Student: The target is the macro domain of avian hepatitis E virus non-structural polyprotein pORF1.

Target sequence: RGQEEVLAVLPSGARVIVGNLLDVAADWLVNPANRDHQPGGGLCGMFHRRWPHLWPVCGEVQDLPTGPVIFQQGPPKVIHAPGPDYRIKPDPDGLRRVYAVVHQAHGTVASPLISAGIYRAPARESFEAWAATARDGDLLVVQRSMAQHI

Starting minibinder: MMTLEELKEEHREIEAELEELYEQLQDGTVSPSERRLIKRQGRRLQRRHYRVLVEIWEEKQREAQ

Structure prediction before any mutation:
Amino acid sequence: RGQEEVLAVLPSGARVIVGNLLDVAADWLVNPANRDHQPGGGLCGMFHRRWPHLWPVCGEVQDLPTGPVIFQQGPPKVIHAPGPDYRIKPDPDGLRRVYAVVHQAHGTVASPLISAGIYRAPARESFEAWAATARDGDLLVVQRSMAQHI
Amino acid sequence: MMTLEELKEEHREIEAELEELYEQLQDGTVSPSERRLIKRQGRRLQRRHYRVLVEIWEEKQREAQ
Repeated sequence: RGQEEVLAVLPSGARVIVGNLLDVAADWLVNPANRDHQPGGGLCGMFHRRWPHLWPVCGEVQDLPTGPVIFQQGPPKVIHAPGPDYRIKPDPDGLRRVYAVVHQAHGTVASPLISAGIYRAPARESFEAWAATARDGDLLVVQRSMAQHI
Repeated sequence: MMTLEELKEEHREIEAELEELYEQLQDGTVSPSERRLIKRQGRRLQRRHYRVLVEIWEEKQREAQ
């Protein structure tokens, strides 16, 4: 909330900040969900512990390499956005598509580095995918330890 | 086949419908069976919403080529 540090401002007006994603001001918060939209570890697990009622209702596989992106009304408004699992194979096109879908949201979006945690996508690759479609007012929220890798 | 503008309009319409369903779920007089029906409709709309958003992305890619 008041403890955020701006690392970069893109030409679009999108910003990279160090902070706690669950506390930032944005119209939508992105949960880096798994394909089954079930509780997981890491940041996804923290979303569900903080807001136990936020369970997305769709777990079915789509014809995309990632599961469906689900917009859940709020408060808080959350976009459950499963990214590609780089432990299985790299998928930069899939990662870009997830962010592009997320950035169709009406209102500002605060995102983590999708796929860069448990799914092991390189942080820079996730950052570049986010940056390709991020808009004025959108935020990429990173931990301090990850900031030097982007 | 929907145009990009028609797809964007459907995106807005689905958002409004999802907001309406969310508001219905806040009503304390709704029975458990009615809640399940509202949630099932919400899940269906959420899946349709995703397909619309993917189609918007795909149409933008076709226009860029």

Tutor: All structures and effects here are computed predictions, judged at the binding interface, rather than measurements.

Student: The first candidate has binder mutations E15F, H49Y and Y50S. E15 hydrogen-bonds to target H106, H49 packs against target F71, and Y50 against target L64, P68, V69 and V101. Is it affinity-enhancing, affinity-reducing or neutral?

Tutor: Strongly affinity-reducing, by prediction. No reliable pose emerges, and the blame can't be divided among the mutations.

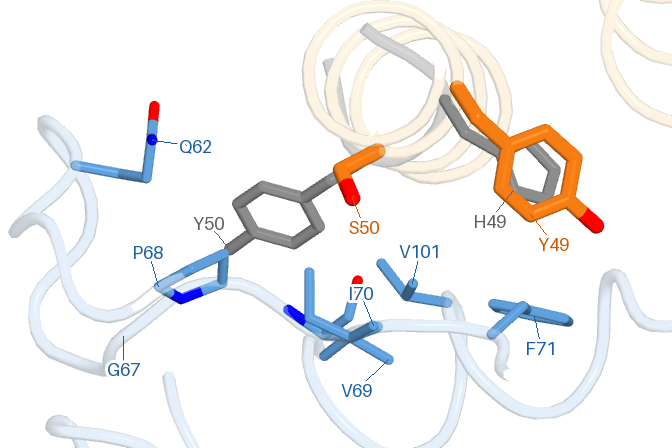
Y50S and H49Y overlaid on the earlier pose near target V69 and F71, with old side chains gray, new ones orange and target residues blue. Dashes in these pictures mark polar contacts in a single prediction; the text counts only contacts that most of the models share.

Student: I only have budget for improvements. Does H11S with E15F and H49Y qualify? H11 hydrogen-bonds to the backbone of target Q104 and rests on target H106.

Tutor: It doesn't; predicted binding falls sharply, again without a dependable pose. The shared E15F and H49Y are suspects, though neither is isolated here.

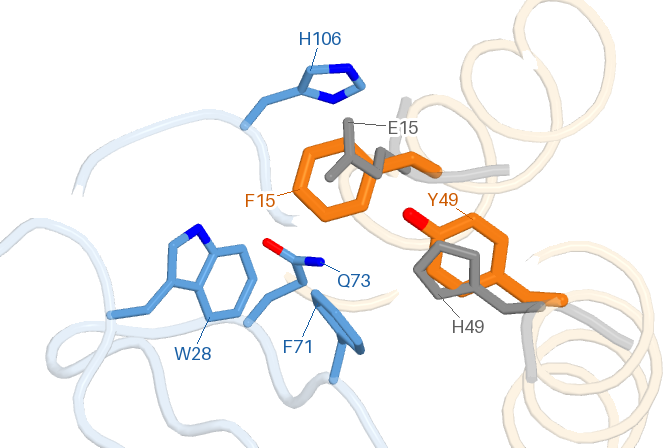
E15F and H49Y overlaid on the earlier pose near target F71 and H106.

Student: Do H11M, L18K and G42V reduce affinity? L18 packs against target Q73, while G42 has no steady partner.

Tutor: Yes, predicted affinity drops steeply. The binder shifts: M11 grazes target H106, V42 grazes target V57, and K18 hydrogen-bonds to target F71's backbone. Binder R12 and E15 stop packing on H106, and binder Y22 loses its bond to target G74, probably outweighing the gain.

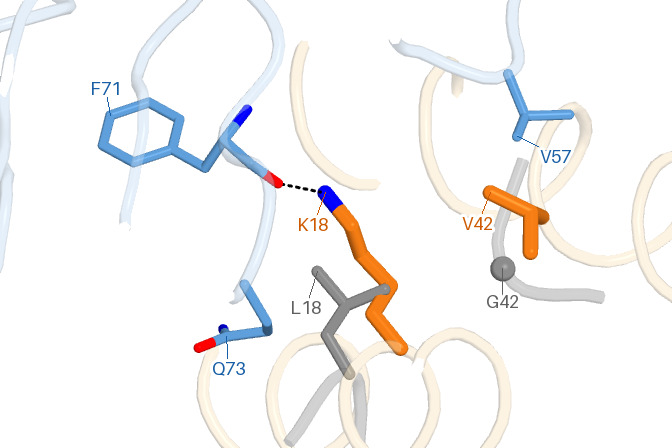
L18K and G42V near target V57, F71 and Q73.

Student: How would you classify H11R, E15N and R47E? The first two positions contact target H106, and R47 just brushes target E60.

Tutor: As heavily affinity-reducing in the model, with no trustworthy pose. Disturbing both H106 partners may matter, but so may reversing the charge at 47.

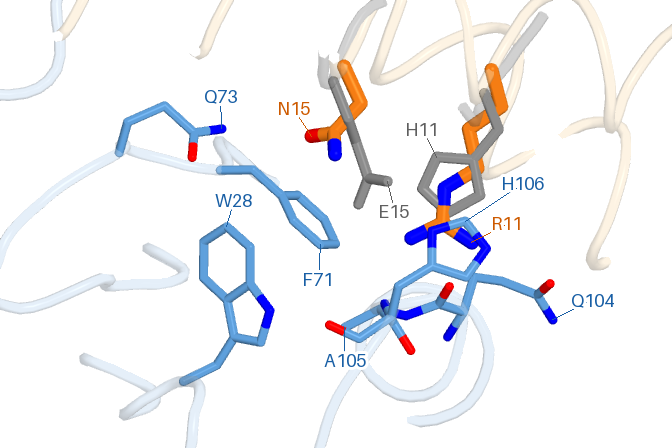
H11R and E15N overlaid on the earlier pose near target Q104 and H106.

Student: Are E15S, R47T and Y50F worth my budget? They change the same H106 partner, the arginine near target E60 and the tyrosine on the target's nonpolar patch.

Tutor: No; computed binding goes far down. The binder sits differently, with F50 against target H37, I70 and H80, S15 skimming target V57 and C58, and T47 skimming target Q38. These contacts apparently can't replace the original set.

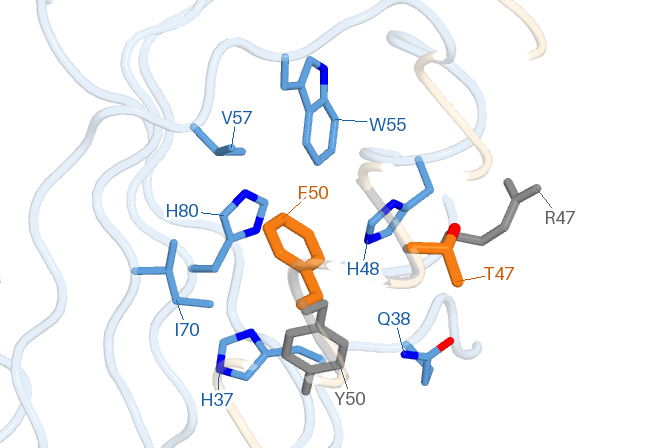
Y50F and R47T near target H37, Q38, I70 and H80, with the old binder overlaid on the new pose.

Student: K60 makes only glancing contact with target Q104. Does K60Q reduce affinity?

Tutor: No, predicted affinity seems steady. Glutamine makes the same faint contact, so the charge probably contributes little here. The starting design remains the running best.

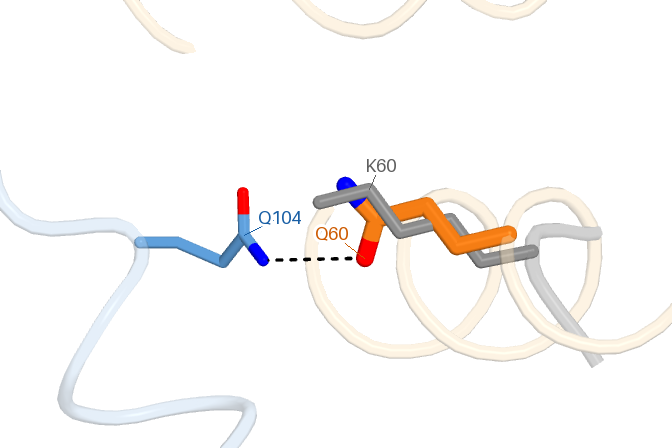
K60Q beside target Q104.

Student: Y22 lies against target Q73, G74 and P75 and hydrogen-bonds to G74's backbone. Which class is Y22Q?

Tutor: Affinity-reducing, as modelled. Q22 reaches only Q73, where binder E19 now packs in place of L18. The tyrosine likely suits this loop because its flat ring covers glycine and proline while its hydroxyl can bond to exposed backbone.

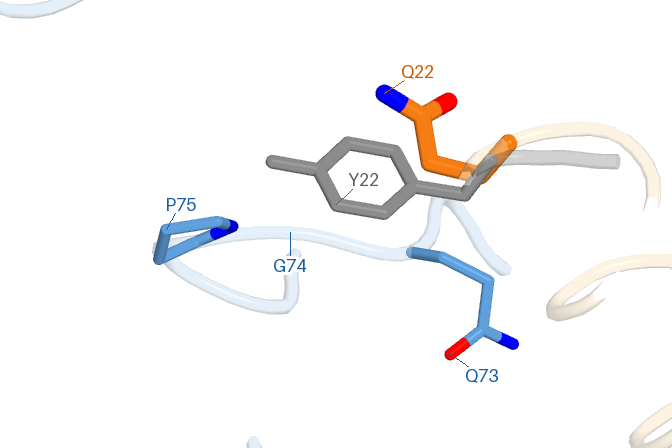
Y22Q beside target Q73, G74 and P75.

Student: Does H49Y alone, at the contact with target F71, qualify as an improvement?

Tutor: It doesn't; predicted binding plunges and no convincing pose remains. Aromatic rings often pair well, but the larger tyrosine may fit this spot less well than histidine.

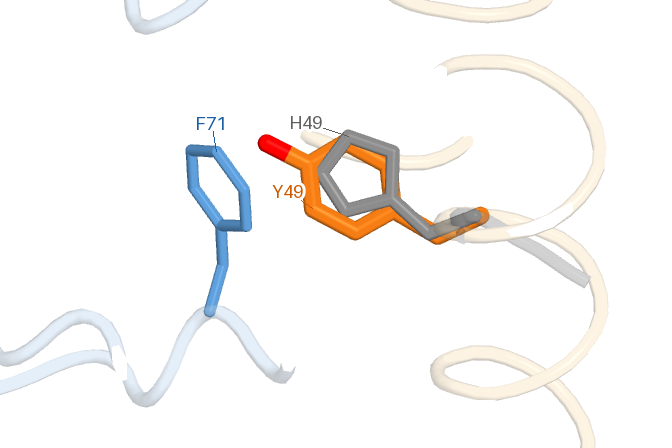
H49Y overlaid on the earlier pose beside target F71.

Student: E19 hardly touches target Q73. Does E19R reduce affinity?

Tutor: Yes, predicted affinity falls greatly, with no settled pose. So faint a contact doesn't explain that, though a long, positive side chain may be unwelcome there.

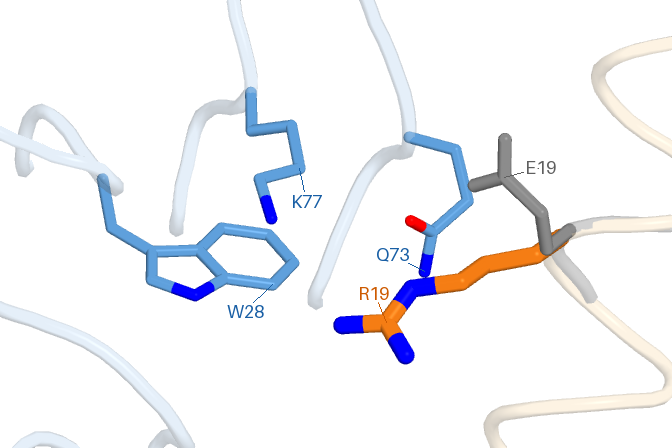
E19R overlaid on the earlier pose near target W28, Q73 and K77.

Student: Classify H11S alone, replacing the histidine that contacts target Q104 and H106.

Tutor: Affinity-enhancing, by prediction, and it becomes the running best. S11 has no steady contact, and binder R12 and E15 stop packing on H106, although E15 keeps its hydrogen bond. The backbone of binder L53 now bonds to Q104. Perhaps the smaller side chain lets the second helix settle better.

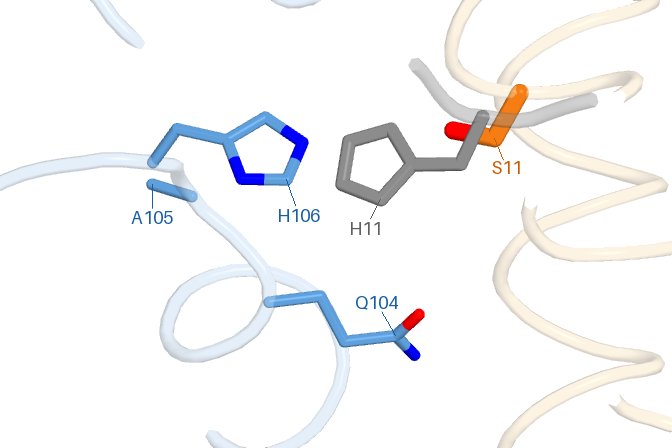
H11S near target Q104, A105 and H106.

Student: Building on that, do E15V, R43V and L53Y merit my budget? E15 bonds to target H106, R43 forms a salt bridge with target E60, and L53 packs among target F71, V101 and Q104.

Tutor: They don't; expected binding drops sharply, leaving no credible pose. Lost polar partners or crowding at 53 could each be responsible.

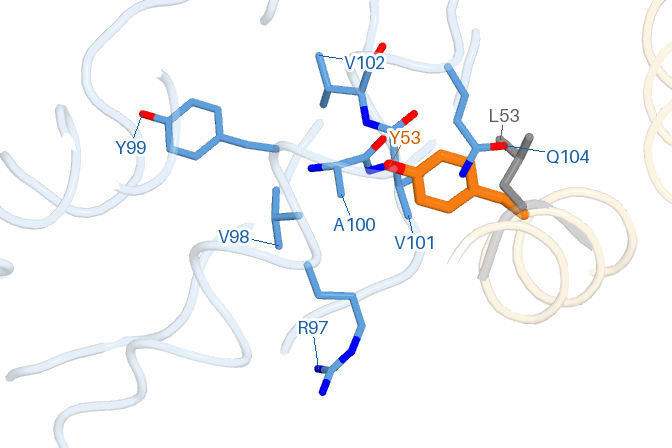
L53Y overlaid on the earlier pose near target V101 and Q104.

Student: Does E15F by itself, at the hydrogen bond to target H106, reduce affinity?

Tutor: Yes, drastically in the prediction, and the pose becomes uncertain. A carboxylate can accept a hydrogen bond from histidine, whereas phenylalanine offers bulk without that pairing.

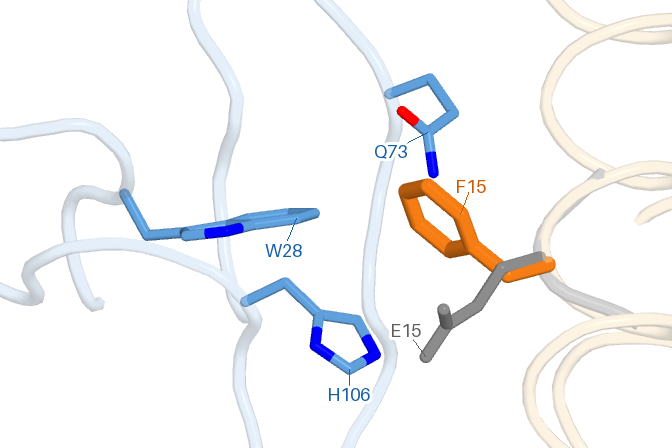
E15F overlaid on the earlier pose near target Q73 and H106.

Student: What class are E15K, E19G and Q46R? Besides E15's bond, E19 now packs on target Q73, and Q46 lies against target I70 and bonds to target F71's backbone.

Tutor: Strongly affinity-reducing, as computed, with no reliable pose. Added positive charge and a helix-loosening glycine are both plausible causes, but can't be separated.

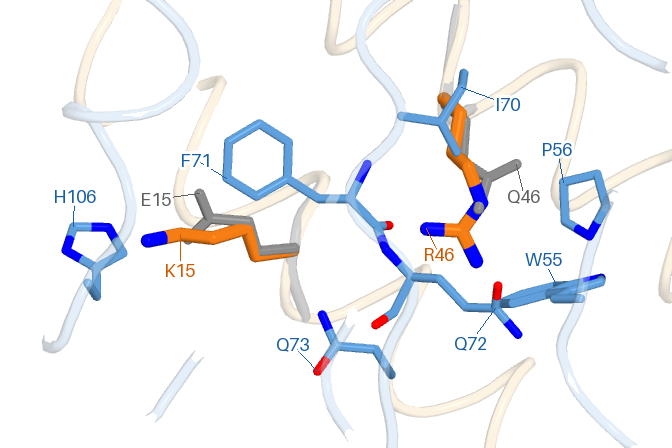
Q46R and E15K overlaid on the earlier pose near target I70, F71 and H106.

Student: With S11 in place, H49 still rests on target F71. Does H49Y qualify now?

Tutor: No; predicted binding goes far down. Y49 does pack on F71, and binder K60 gains a bond to target Q104. However, binder Y22 loses its bond to target G74, and binder L53 its bond to Q104. The bigger ring may disturb how both helices sit.

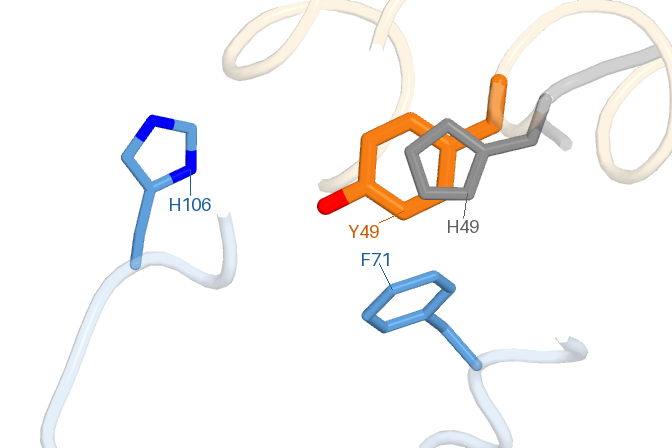
H49Y near target F71 and H106.

Student: Do I38T, Q46L and I56V reduce affinity? I38 has no steady contact, Q46 meets target I70 and F71, and I56 packs on target Q104.

Tutor: Yes, modelled affinity decreases. T38 stays free, V56 keeps Q104, and binder R12 returns to target H106. L46 still packs on I70, but its side chain can't hydrogen-bond to F71's backbone. That is the likeliest cost, though it isn't isolated.

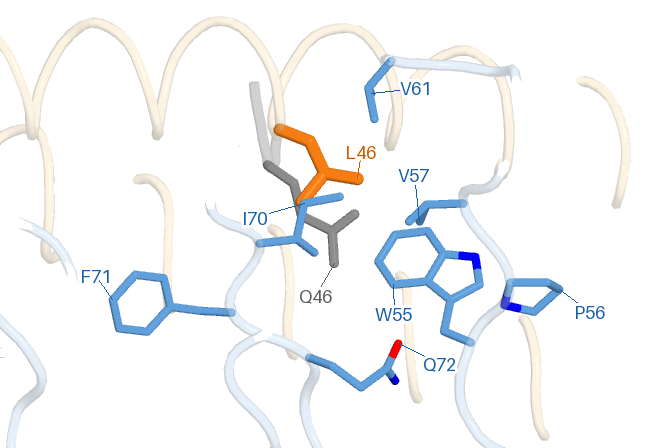
Q46L near target I70, F71 and Q72.

Student: Classify Y50S, E55A and W57V. Y50 covers target P68, V69 and V101, E55 has no steady partner, and W57 lies on target A100 and T133.

Tutor: Affinity-enhancing in the prediction, making this the running best. S50 hydrogen-bonds to target D63 and target V69's backbone, binder V57 packs against target A100, V101 and Q104, and A55 stays free. Binder E58 gains a salt bridge with target R97, and binder K60 bonds to Q104 as L53's backbone lets go. Shedding two large rings may let the helix nestle closer, but the credit belongs to the set.

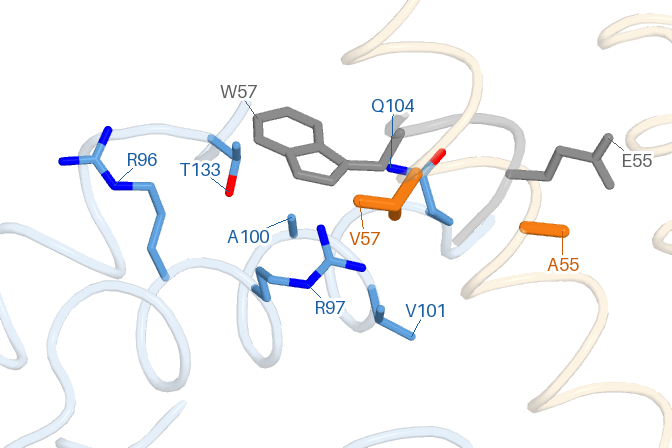
W57V and E55A near target R97, A100, V101 and Q104.

Student: From there, should I spend on Y22Q, H49Y and K60Q? Y22 covers the target's Q73–P75 loop, H49 meets target F71, and K60 now bonds to target Q104.

Tutor: No; predicted binding falls steeply, with no dependable pose. Y22Q and H49Y each hurt alone. K60Q was neutral earlier, but the lysine had no hydrogen bond to lose then.

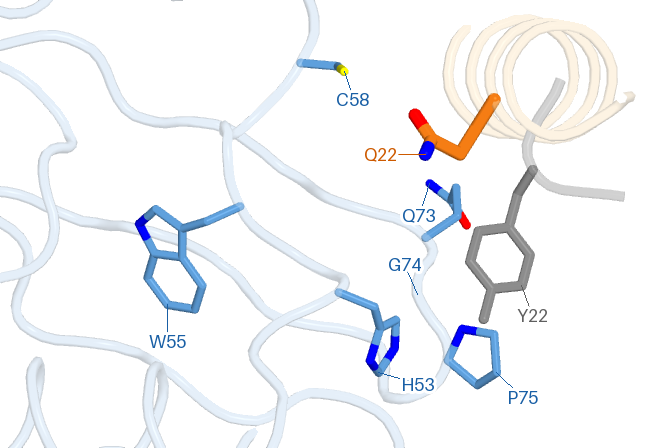
Y22Q near target Q73, G74 and P75.

Student: E15 still bonds to target H106. Does E15F reduce affinity in this running best?

Tutor: Yes, computed affinity again drops sharply, and no clear pose forms. The remodelled second helix apparently can't compensate for replacing this glutamate.

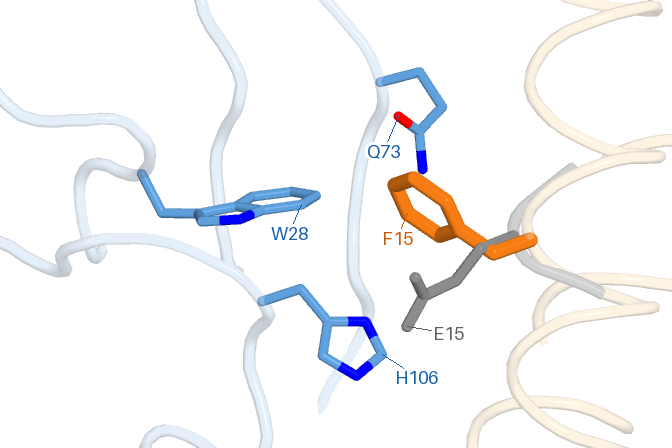
E15F overlaid on the earlier pose near target Q73 and H106.

Student: Q41 has no steady contact with the target. How would you classify Q41E?

Tutor: Neutral, by prediction. E41 also finds no partner, so its charge probably matters little. The mutation isn't kept.

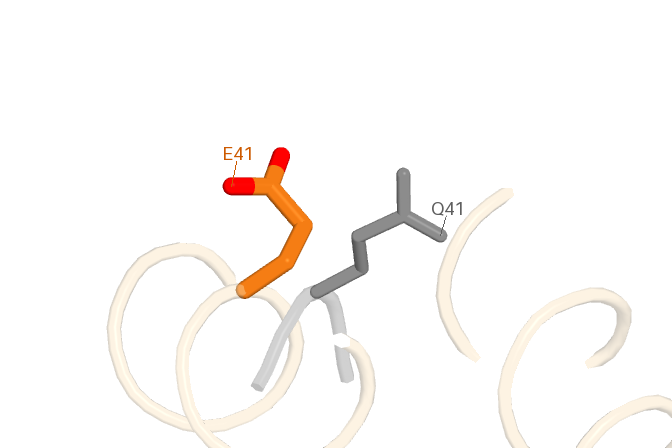
Q41E, with no target residue close enough to be drawn.

Student: Which design is best overall?

Tutor: The one carrying H11S, Y50S, E55A and W57V. Its interface is confidently modelled, and it is predicted to bind better than the start.

Final sequence: MMTLEELKEESREIEAELEELYEQLQDGTVSPSERRLIKRQGRRLQRRHSRVLVAIVEEKQREAQ

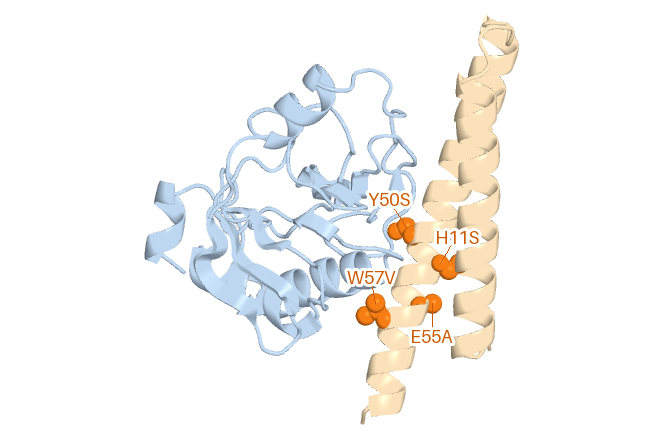
The whole final complex, with the target pale blue, the binder pale orange and side chains that differ from the start as orange spheres.

Student: What does this target want from a binder?

Tutor: On the binder's first helix, the predictions favor glutamate at 15 for target H106, tyrosine at 22 across the target's Q73–P75 loop, and a small serine at 11.

On the second, they favor histidine at 49 against target F71, and leucine at 53 between F71 and target V101. Glutamine at 46 offers both packing and a hydrogen bond, ultimately to target I70 and Q72. Serine at 50, bonding to target D63 and V69, and a compact valine at 57 are favored as a set with A55. Binder E58 and Q61 then pair with target R97, and binder K60 with target Q104.

The predictions argue against phenylalanine at 15, arginine at 19, glutamine at 22 and tyrosine at 49, each costly by itself. Overall, they favor smaller side chains at selected positions, with the polar contacts at 15, 22 and 46 preserved.